The surface covered by the binder lay mostly along one helix of the target, where alanine, isoleucine and leucine side chains alternated with lysines. A proline-alanine loop led into that helix. A second helix contributed leucine, glutamine and glutamate, and a glycine-rich stretch near the C-terminus added a lysine, a methionine and exposed backbone. The site was therefore greasy along its middle and charged or polar at its margins. The target was a bacterial HTH iclR-type domain-containing protein; domains of this type are known for binding DNA in transcriptional regulators.

Target sequence: MSLRSERRTKRRGRGQRAEGAPAATDILKVLKALKEALDHALTLTALARKVSLKVGPCQDICQQLSEEGLLEIEPDPETGNDLIKLSAKGMGLS

The binder was a 76-residue minibinder that met this surface with its first and third helices.

Starting binder sequence: SNRRMIRIVIKQIRVYSKRQQAKLQGKEEEVEEEMEEVEEEIEELKEENQEEVEETQKGLKEFFDDIDEEIKAALN

This is the structural model for those sequences.
Amino acid sequence: MSLRSERRTKRRGRGQRAEGAPAATDILKVLKALKEALDHALTLTALARKVSLKVGPCQDICQQLSEEGLLEIEPDPETGNDLIKLSAKGMGLS
Amino acid sequence: SNRRMIRIVIKQIRVYSKRQQAKLQGKEEEVEEEMEEVEEEIEELKEENQEEVEETQKGLKEFFDDIDEEIKAALN
């Protein structure tokens, strides 16, 4: 049972390990996830999970995009889990 | 620099939207100046972190391509 070479030459996809720190590409992941979602909307926790971010950094991205008019944040006082919606401007159709 | 990347991505999305509308109205030249400004900012950002910028631009192109496909489908 000797050591084997650790050749990993598979290129089926990009198995990149991204840490949870927000980056500019996380903007695109957020927008893409919302665009693919039913009715272009996701709750904050579902969105954060889908883009592999902690809720805090994901919320910061959503706040920035909301300030620019690309998405809307609909508070849910009963659960505290806001609903994030892609606006018409965020869809590039305005 | 992270805020600059976020800002340029948002600006590219706005320019893309304007470009689609300008094509319908015959005002394409109004968008060309903004497109040049975005391209200059992208080149400046590449000097700081070329790999991150290129990855972001690739993702953005895919995002726009998906929108283009949805528009084509909706017009049918």

Structures and outcomes alike were computed from models of the interface; none was measured by experiment.

In the starting model, binder Met5, Ile6, Ile10 and Ile13 on helix 1 lay against target Ala24, Ile27, Leu65 and Leu70 respectively, and binder Arg14 formed a salt bridge with target Glu68. On helix 3, binder Leu60 and Phe63 covered target Leu28 and Leu31, binder Ile67 lay on target Lys35, binder Glu70 paired with the same lysine, and binder Ile71 touched target Leu93. This design was the first incumbent.

## Trial 1: p.Met5Leu, p.Ile6Arg and p.Phe63Tyr

Predicted affinity after p.Met5Leu, p.Ile6Arg and p.Phe63Tyr stood level with that of the incumbent, which was retained. Leu5 kept the contact with target Ala24. Arg6 stayed against target Ile27, reached target Pro22, Ala23 and Ala24, and hydrogen-bonded to the backbone of Pro22. Tyr63 spread from target Leu31 to Leu28 and Lys35. The added contacts brought no predicted gain, and they do not show why.

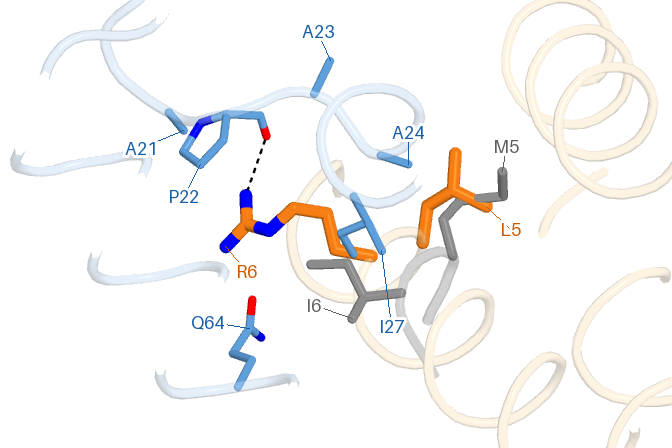
Binder p.Ile6Arg and p.Met5Leu near target Pro22, Ala24 and Ile27, with the old side chains in gray, the new ones in orange and the target's residues in blue. In every panel, a dashed line is a polar contact in that particular model; the text follows the consensus of the predictions, so the two can differ.

## Trial 2: p.Asn2Met and p.Glu62Tyr

The variant assessed here carried p.Asn2Met and p.Glu62Tyr, and its predicted binding was weaker than that of the incumbent, which stayed in place. Asn2, at the start of helix 1, had only grazed target Pro22, Ala23 and Ala24, while Glu62 on helix 3 had made no lasting contact. The model gave no reliable placement for the variant, so the contacts could not explain the loss or assign it to either substitution.

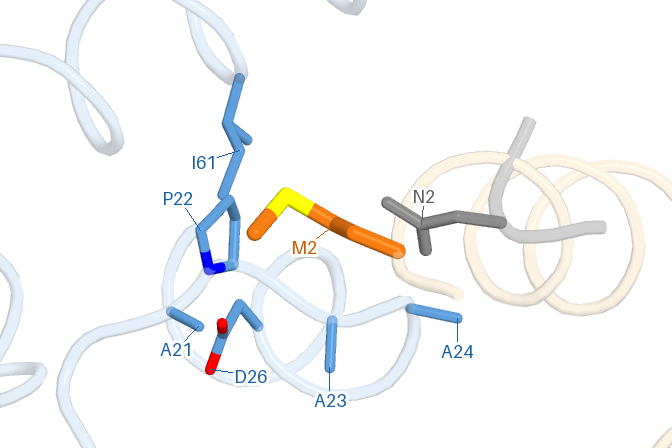
Binder p.Asn2Met beside target Pro22, Ala23 and Ala24, with the variant laid onto the earlier design's pose.

## Trial 3: p.Arg14Asn and p.Glu62Tyr

The pair p.Arg14Asn and p.Glu62Tyr was predicted to be a wash, and the incumbent was kept. Asn14 gave up the salt bridge with target Glu68 but hydrogen-bonded to target Lys89. One polar contact had probably stood in for another. Tyr62, like the glutamate before it, found no stable partner on the target.

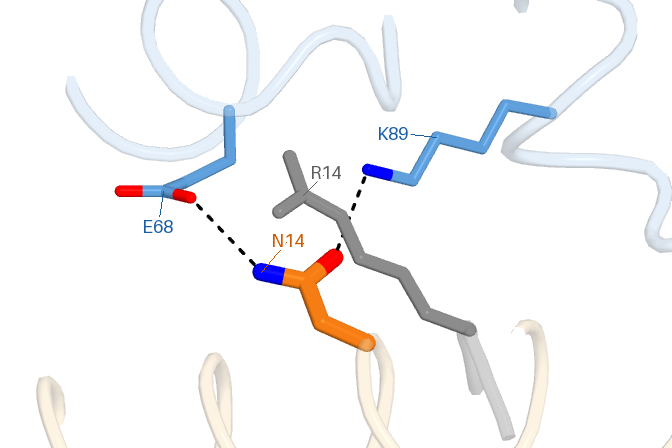
Binder p.Arg14Asn between target Glu68 and Lys89.

## Trial 4: p.Asp66Asn and p.Glu70Lys

In terms of predicted binding, p.Asp66Asn with p.Glu70Lys was a step backward from the incumbent, which remained. Asp66 had lightly touched target Lys32, and Glu70 had held target Lys35 in a salt bridge. Both substitutions removed negative charge beside target lysines, and the second introduced a positive one, so lost attraction was a likely contributor. The variant's own pose was too uncertain to confirm this or to separate the two.

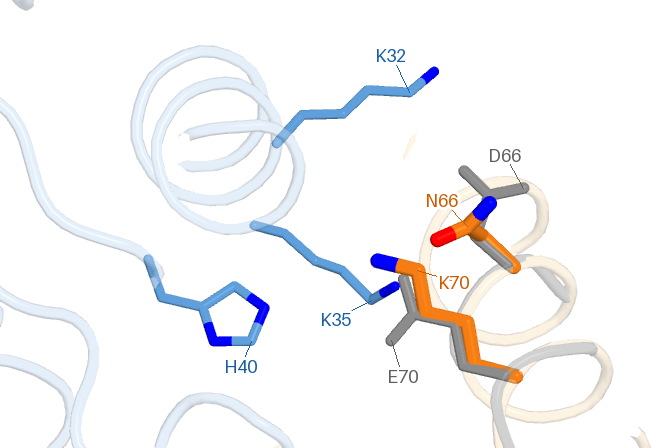
Binder p.Glu70Lys and p.Asp66Asn near target Lys32, Lys35 and His40, with the variant laid onto the earlier design's pose.

## Trial 5: p.Glu52Arg and p.Glu62Lys

The variant carrying p.Glu52Arg and p.Glu62Lys received a computed verdict of destabilizing for binding, and the incumbent stood. Both glutamates sat on helix 3 without a stable target contact. Each was replaced by a residue of opposite charge, but no dependable interface was modelled afterwards. The contacts therefore left the result unexplained.

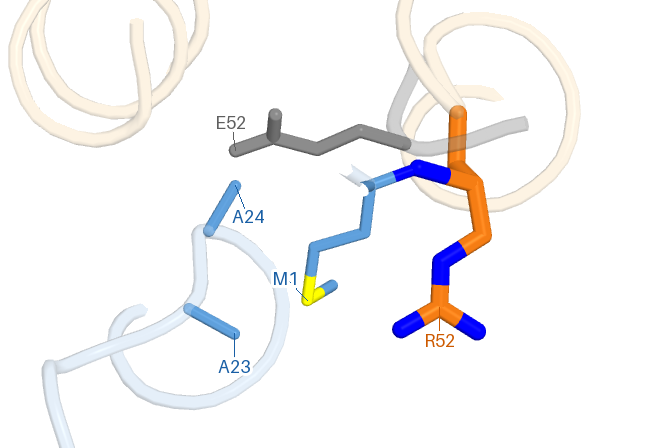
Binder p.Glu52Arg, drawn with target Met1, Ala23 and Ala24.

## Trial 6: p.Ile6Arg and p.Ile71Phe

Predicted affinity after p.Ile6Arg and p.Ile71Phe stood level with that of the incumbent, which was not replaced. Arg6 retained contact with target Ile27, added Pro22 and Ala24, and hydrogen-bonded to target Gln64. Phe71, near the end of helix 3, lost the hold that Ile71 had on target Leu93. Gains at one end may have offset the loss at the other, though the pair was not tested apart.

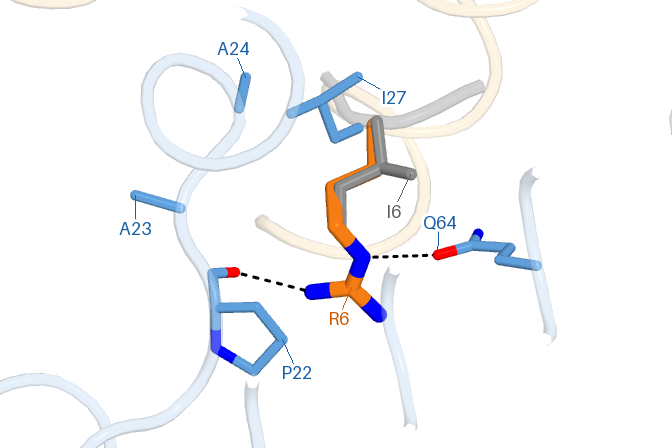
Binder p.Ile6Arg near target Pro22, Ala24, Ile27 and Gln64, with the old binder laid onto the new pose.

## Trial 7: p.Thr56Asp and p.Glu70Ile

The variant under assessment combined p.Thr56Asp with p.Glu70Ile, and its binding was predicted to be weaker than that of the incumbent, which was kept. Thr56 had made slight contact with target Ala24, Thr25 and Leu28; Glu70 had paired with target Lys35. Isoleucine has no charge with which to keep that pairing, and aspartate brought charge to a partly nonpolar patch. Either change could have contributed, but the variant's placement was unreliable.

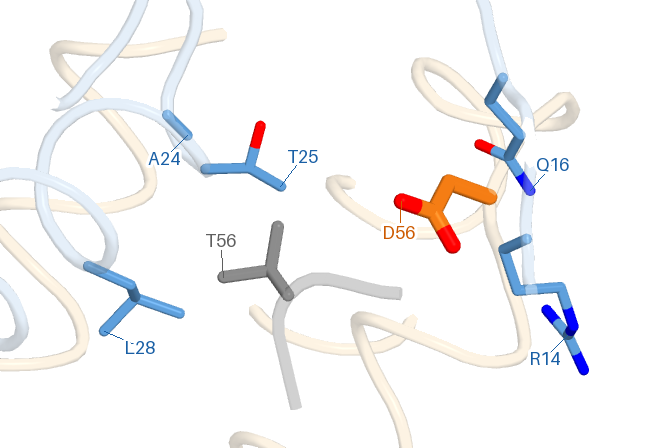
Binder p.Thr56Asp near target Ala24, Thr25 and Leu28, with the variant laid onto the earlier design's pose.

## Trial 8: p.Lys58Asp, p.Glu62Trp and p.Glu70Gln

Together, p.Lys58Asp, p.Glu62Trp and p.Glu70Gln were a likely setback by prediction, and the incumbent held. Lys58 and Glu62 had no lasting target contacts to lose. Glu70 did, and glutamine, though similar in size, is neutral and could not maintain a salt bridge with target Lys35. That loss was a plausible part of the result, but no trustworthy pose was available and the three changes were not separated.

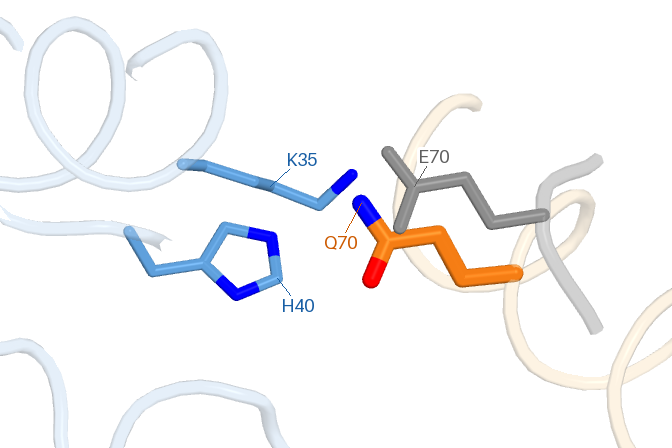
Binder p.Glu70Gln near target Lys35 and His40, with the variant laid onto the earlier design's pose.

## Trial 9: p.Ile6Val and p.Glu70Tyr

In terms of predicted binding, p.Ile6Val with p.Glu70Tyr was neither a gain nor a loss relative to the incumbent, which carried on. Val6 remained on target Ile27 and also met Ala23 and Ala24, as suited a small nonpolar side chain. Tyr70 exchanged the salt bridge with target Lys35 for contact with target His40. This new contact may have compensated for the lost charge pairing.

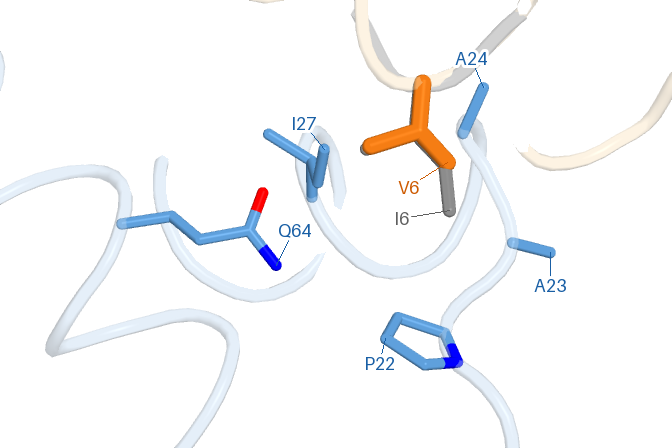
Binder p.Ile6Val near target Ala23, Ala24 and Ile27, with the old binder laid onto the new pose.

## Trial 10: p.Met5Leu and p.Phe63Tyr

The computed verdict on the variant with p.Met5Leu and p.Phe63Tyr was stabilizing for binding, and it became the new incumbent. Leu5 stayed on target Ala24. Tyr63 kept target Leu31, extended to Lys32 and Lys35, and hydrogen-bonded to the backbone of target Gly90. Tyrosine probably suited this spot because its ring could cover the nonpolar surface while its hydroxyl met a polar partner. Elsewhere, binder Ile6 gained target Ala24 and binder Tyr16 gained Gly92. Trial 1 had differed only by also carrying p.Ile6Arg, which suggested that Arg6 had cancelled the benefit there.

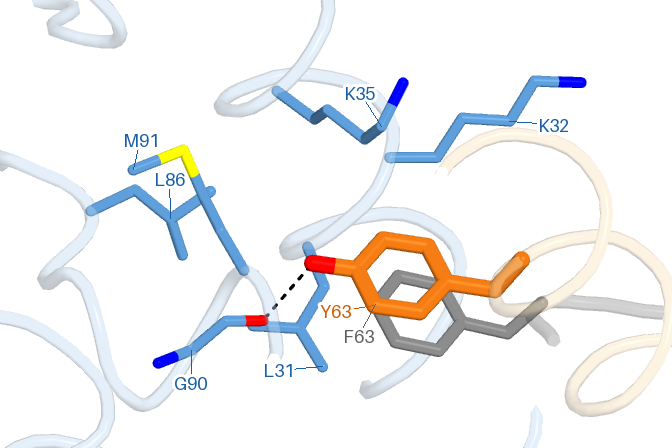
Binder p.Phe63Tyr near target Leu31, Lys32, Lys35 and Gly90.

## Trial 11: p.Arg14Glu, p.Leu60Arg and p.Glu70Tyr

Predicted affinity after p.Arg14Glu, p.Leu60Arg and p.Glu70Tyr stood far below that of the incumbent, which was retained. In the incumbent, Arg14 only lightly touched target Glu68 and Leu70, Leu60 covered target Leu28, and Glu70 paired with target Lys35. Placing a charged arginine against a leucine was probably unfavorable, but the variant's pose was unreliable and the damage could not be divided among the three.

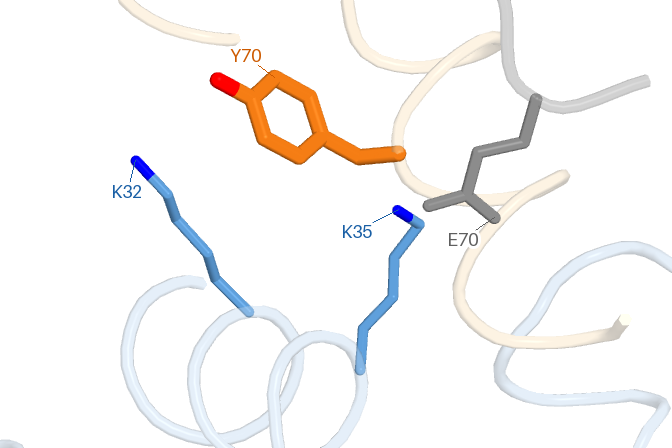
Binder p.Glu70Tyr near target Lys32 and Lys35, with the variant laid onto the earlier design's pose.

## Trial 12: p.Leu5Lys and p.Gly59Ala

The variant assessed here held p.Leu5Lys and p.Gly59Ala, and its predicted binding was weaker than that of the incumbent, which stayed. Leu5 had rested on target Ala24, where a charged lysine was probably a poorer match than a nonpolar side chain. Gly59 had made only slight contact with target Leu28. The model did not place the variant with confidence, so the share owed to each substitution remained open.

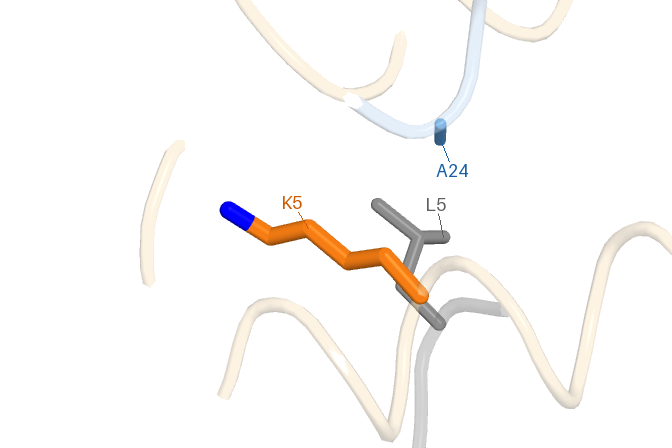
Binder p.Leu5Lys beside target Ala24.

## Trial 13: p.Lys11Arg and p.Gly59Leu

The combination of p.Lys11Arg and p.Gly59Leu was a likely improvement by prediction, and it was carried forward as the incumbent. Residue 11 had no lasting target contact before or after. At position 59 on helix 3, where glycine had offered no side chain, leucine covered target Thr25 and Leu28. The added nonpolar contact was the probable source of the gain, although the two changes were not isolated.

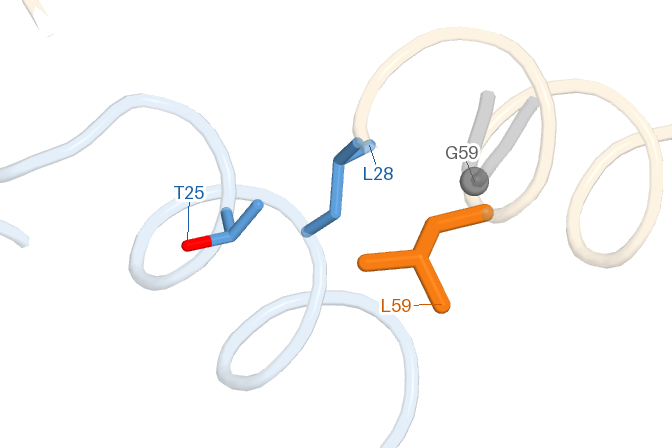
Binder p.Gly59Leu near target Thr25 and Leu28.

## Trial 14: p.Asp66Gln and p.Glu70Trp

In terms of predicted binding, p.Asp66Gln with p.Glu70Trp was a large step backward from the incumbent, which was left unchanged. Asp66 had lightly touched target Lys35, and Glu70 had formed a salt bridge with it. Neither replacement carried a charge, so attraction to the lysine was probably lost. With no reliable pose, the size of the drop stayed unexplained.

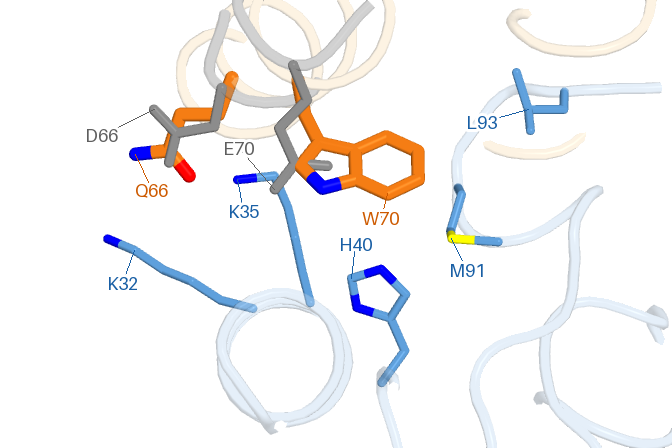
Binder p.Glu70Trp and p.Asp66Gln near target Lys35, His40 and Met91.

## Trial 15: p.Ser17Ala and p.Gln20Asn

The computed verdict on the variant with p.Ser17Ala and p.Gln20Asn was stabilizing for binding, and the pair entered the incumbent. Both residues sat on helix 1, facing the target's glycine-rich end. Ala17 kept target Gly92 and added Ser94. Asn20 turned a slight touch on Gly92 into a hydrogen bond to its backbone. A small side chain and a short polar one probably suited this close, backbone-rich surface, but their shares were not separated.

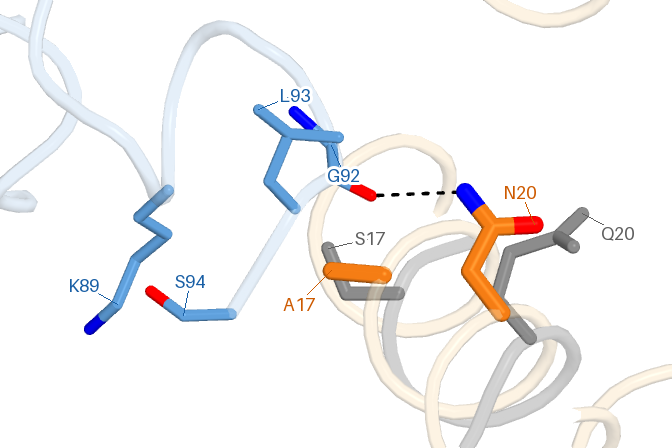
Binder p.Ser17Ala and p.Gln20Asn near target Lys89, Gly92 and Ser94.

## Trial 16: p.Asp66Trp, p.Ile67Thr and p.Glu70Lys

Predicted affinity after p.Asp66Trp, p.Ile67Thr and p.Glu70Lys stood level with that of the incumbent, which was kept. Trp66 covered target Lys35 and Met91. Thr67 left those two residues, touched Gly92 and hydrogen-bonded to the backbone of Met91. Lys70 lost the salt bridge with target Lys35 but hydrogen-bonded to His40 and reached Met91 and Leu93, while binder Tyr63 gained contact with Gly90. The new contacts had probably paid only for those given up.

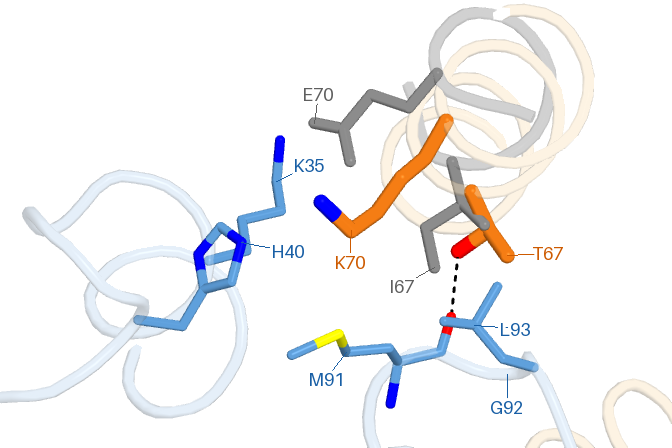
Binder p.Ile67Thr and p.Glu70Lys near target Lys35, His40, Met91 and Gly92.

## Trial 17: p.Ile13Leu, p.Arg14Asp and p.Glu55Arg

The variant assessed here combined p.Ile13Leu, p.Arg14Asp and p.Glu55Arg; its binding was predicted to be stronger than that of the incumbent, whose place it took. Leu13 kept target Leu70 and added Leu31. Asp14 exchanged the salt bridge with target Glu68 for one with target Lys89, a natural partner by charge. Arg55 retained only a slight touch on target Thr25. The extra leucine contact may have helped, but the three effects could not be told apart.

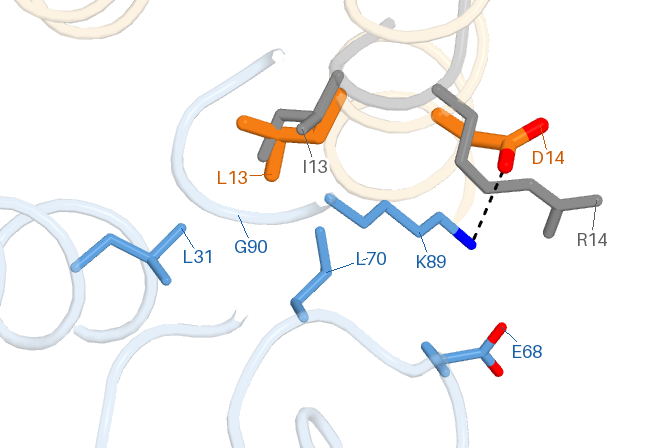
Binder p.Ile13Leu and p.Arg14Asp near target Leu31, Glu68, Leu70 and Lys89.

## Trial 18: p.Ile6Arg and p.Asp14Met

The pair p.Ile6Arg and p.Asp14Met was predicted to be a wash, and the incumbent was retained. Arg6 kept Ile6's contacts with target Pro22, Ala23, Ala24 and Ile27 and added a hydrogen bond to the backbone of Pro22. Met14 lost the salt bridge with target Lys89 but touched Glu68, Leu70 and Lys89. Binder Ile10 gained target Ile27, while binder Asn2 lost its hydrogen bond to the Pro22 backbone. These exchanges were consistent with an even result.

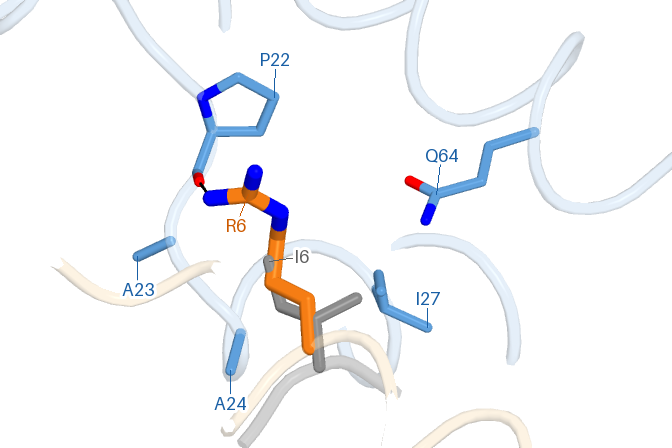
Binder p.Ile6Arg near target Pro22, Ala23, Ala24 and Ile27.

## The best design

The best design was the one formed in trial 17. It combined the substitutions carried forward from trials 10, 13, 15 and 17, and its predicted binding was far stronger than that of the starting design.

Final binder sequence: SNRRLIRIVIRQLDVYAKRNQAKLQGKEEEVEEEMEEVEEEIEELKEENQEEVERTQKLLKEYFDDIDEEIKAALN

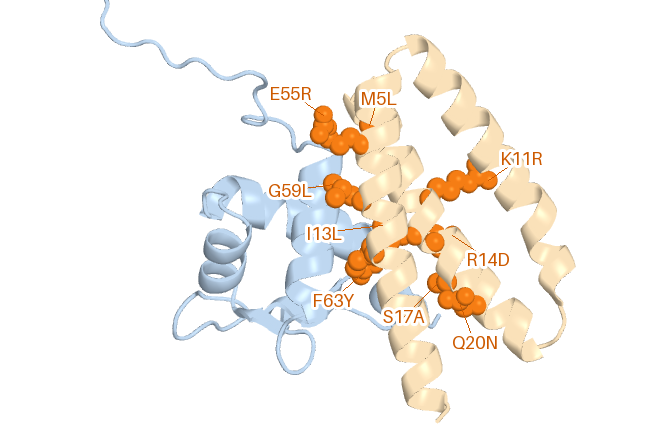
The whole final complex, with the target in pale blue, the binder in pale orange and the side chains that differ from the start as orange spheres.

## What this target wants from a binder

The predictions favored a nonpolar core on two binder helices. Positions 5, 6, 13, 59 and 60 met target Ala24, Ile27, Leu28, Leu31 and Leu70, and leucine served at all of them except 6, where isoleucine remained. Arginine at 6 was tolerated but never accompanied a gain, despite its added contacts. Charge at 5 or 60 appeared only in variants predicted to be weaker, always with other changes.

Position 63 favored tyrosine, which combined an aromatic face for target Leu31 with a hydrogen bond to the Gly90 backbone. Near target Gly92, the predictions favored alanine at 17 and asparagine at 20, tested only as a pair.

At the charged margin, glutamate at 70 was the safest choice opposite target Lys35. No replacement improved on it, and the two that drew level, tyrosine in trial 9 and lysine in trial 16, both made new contact with target His40. Position 14 was more permissive: aspartate, facing target Lys89, belonged to the best combination, while asparagine and methionine appeared in variants that held level.

The predictions advised against removing the charge at 70 without a replacement contact, and against placing charge on the leucine-lined core. They gave less guidance at 52, 58 and 62, where side chains lacked lasting target contacts and the losses remained unexplained.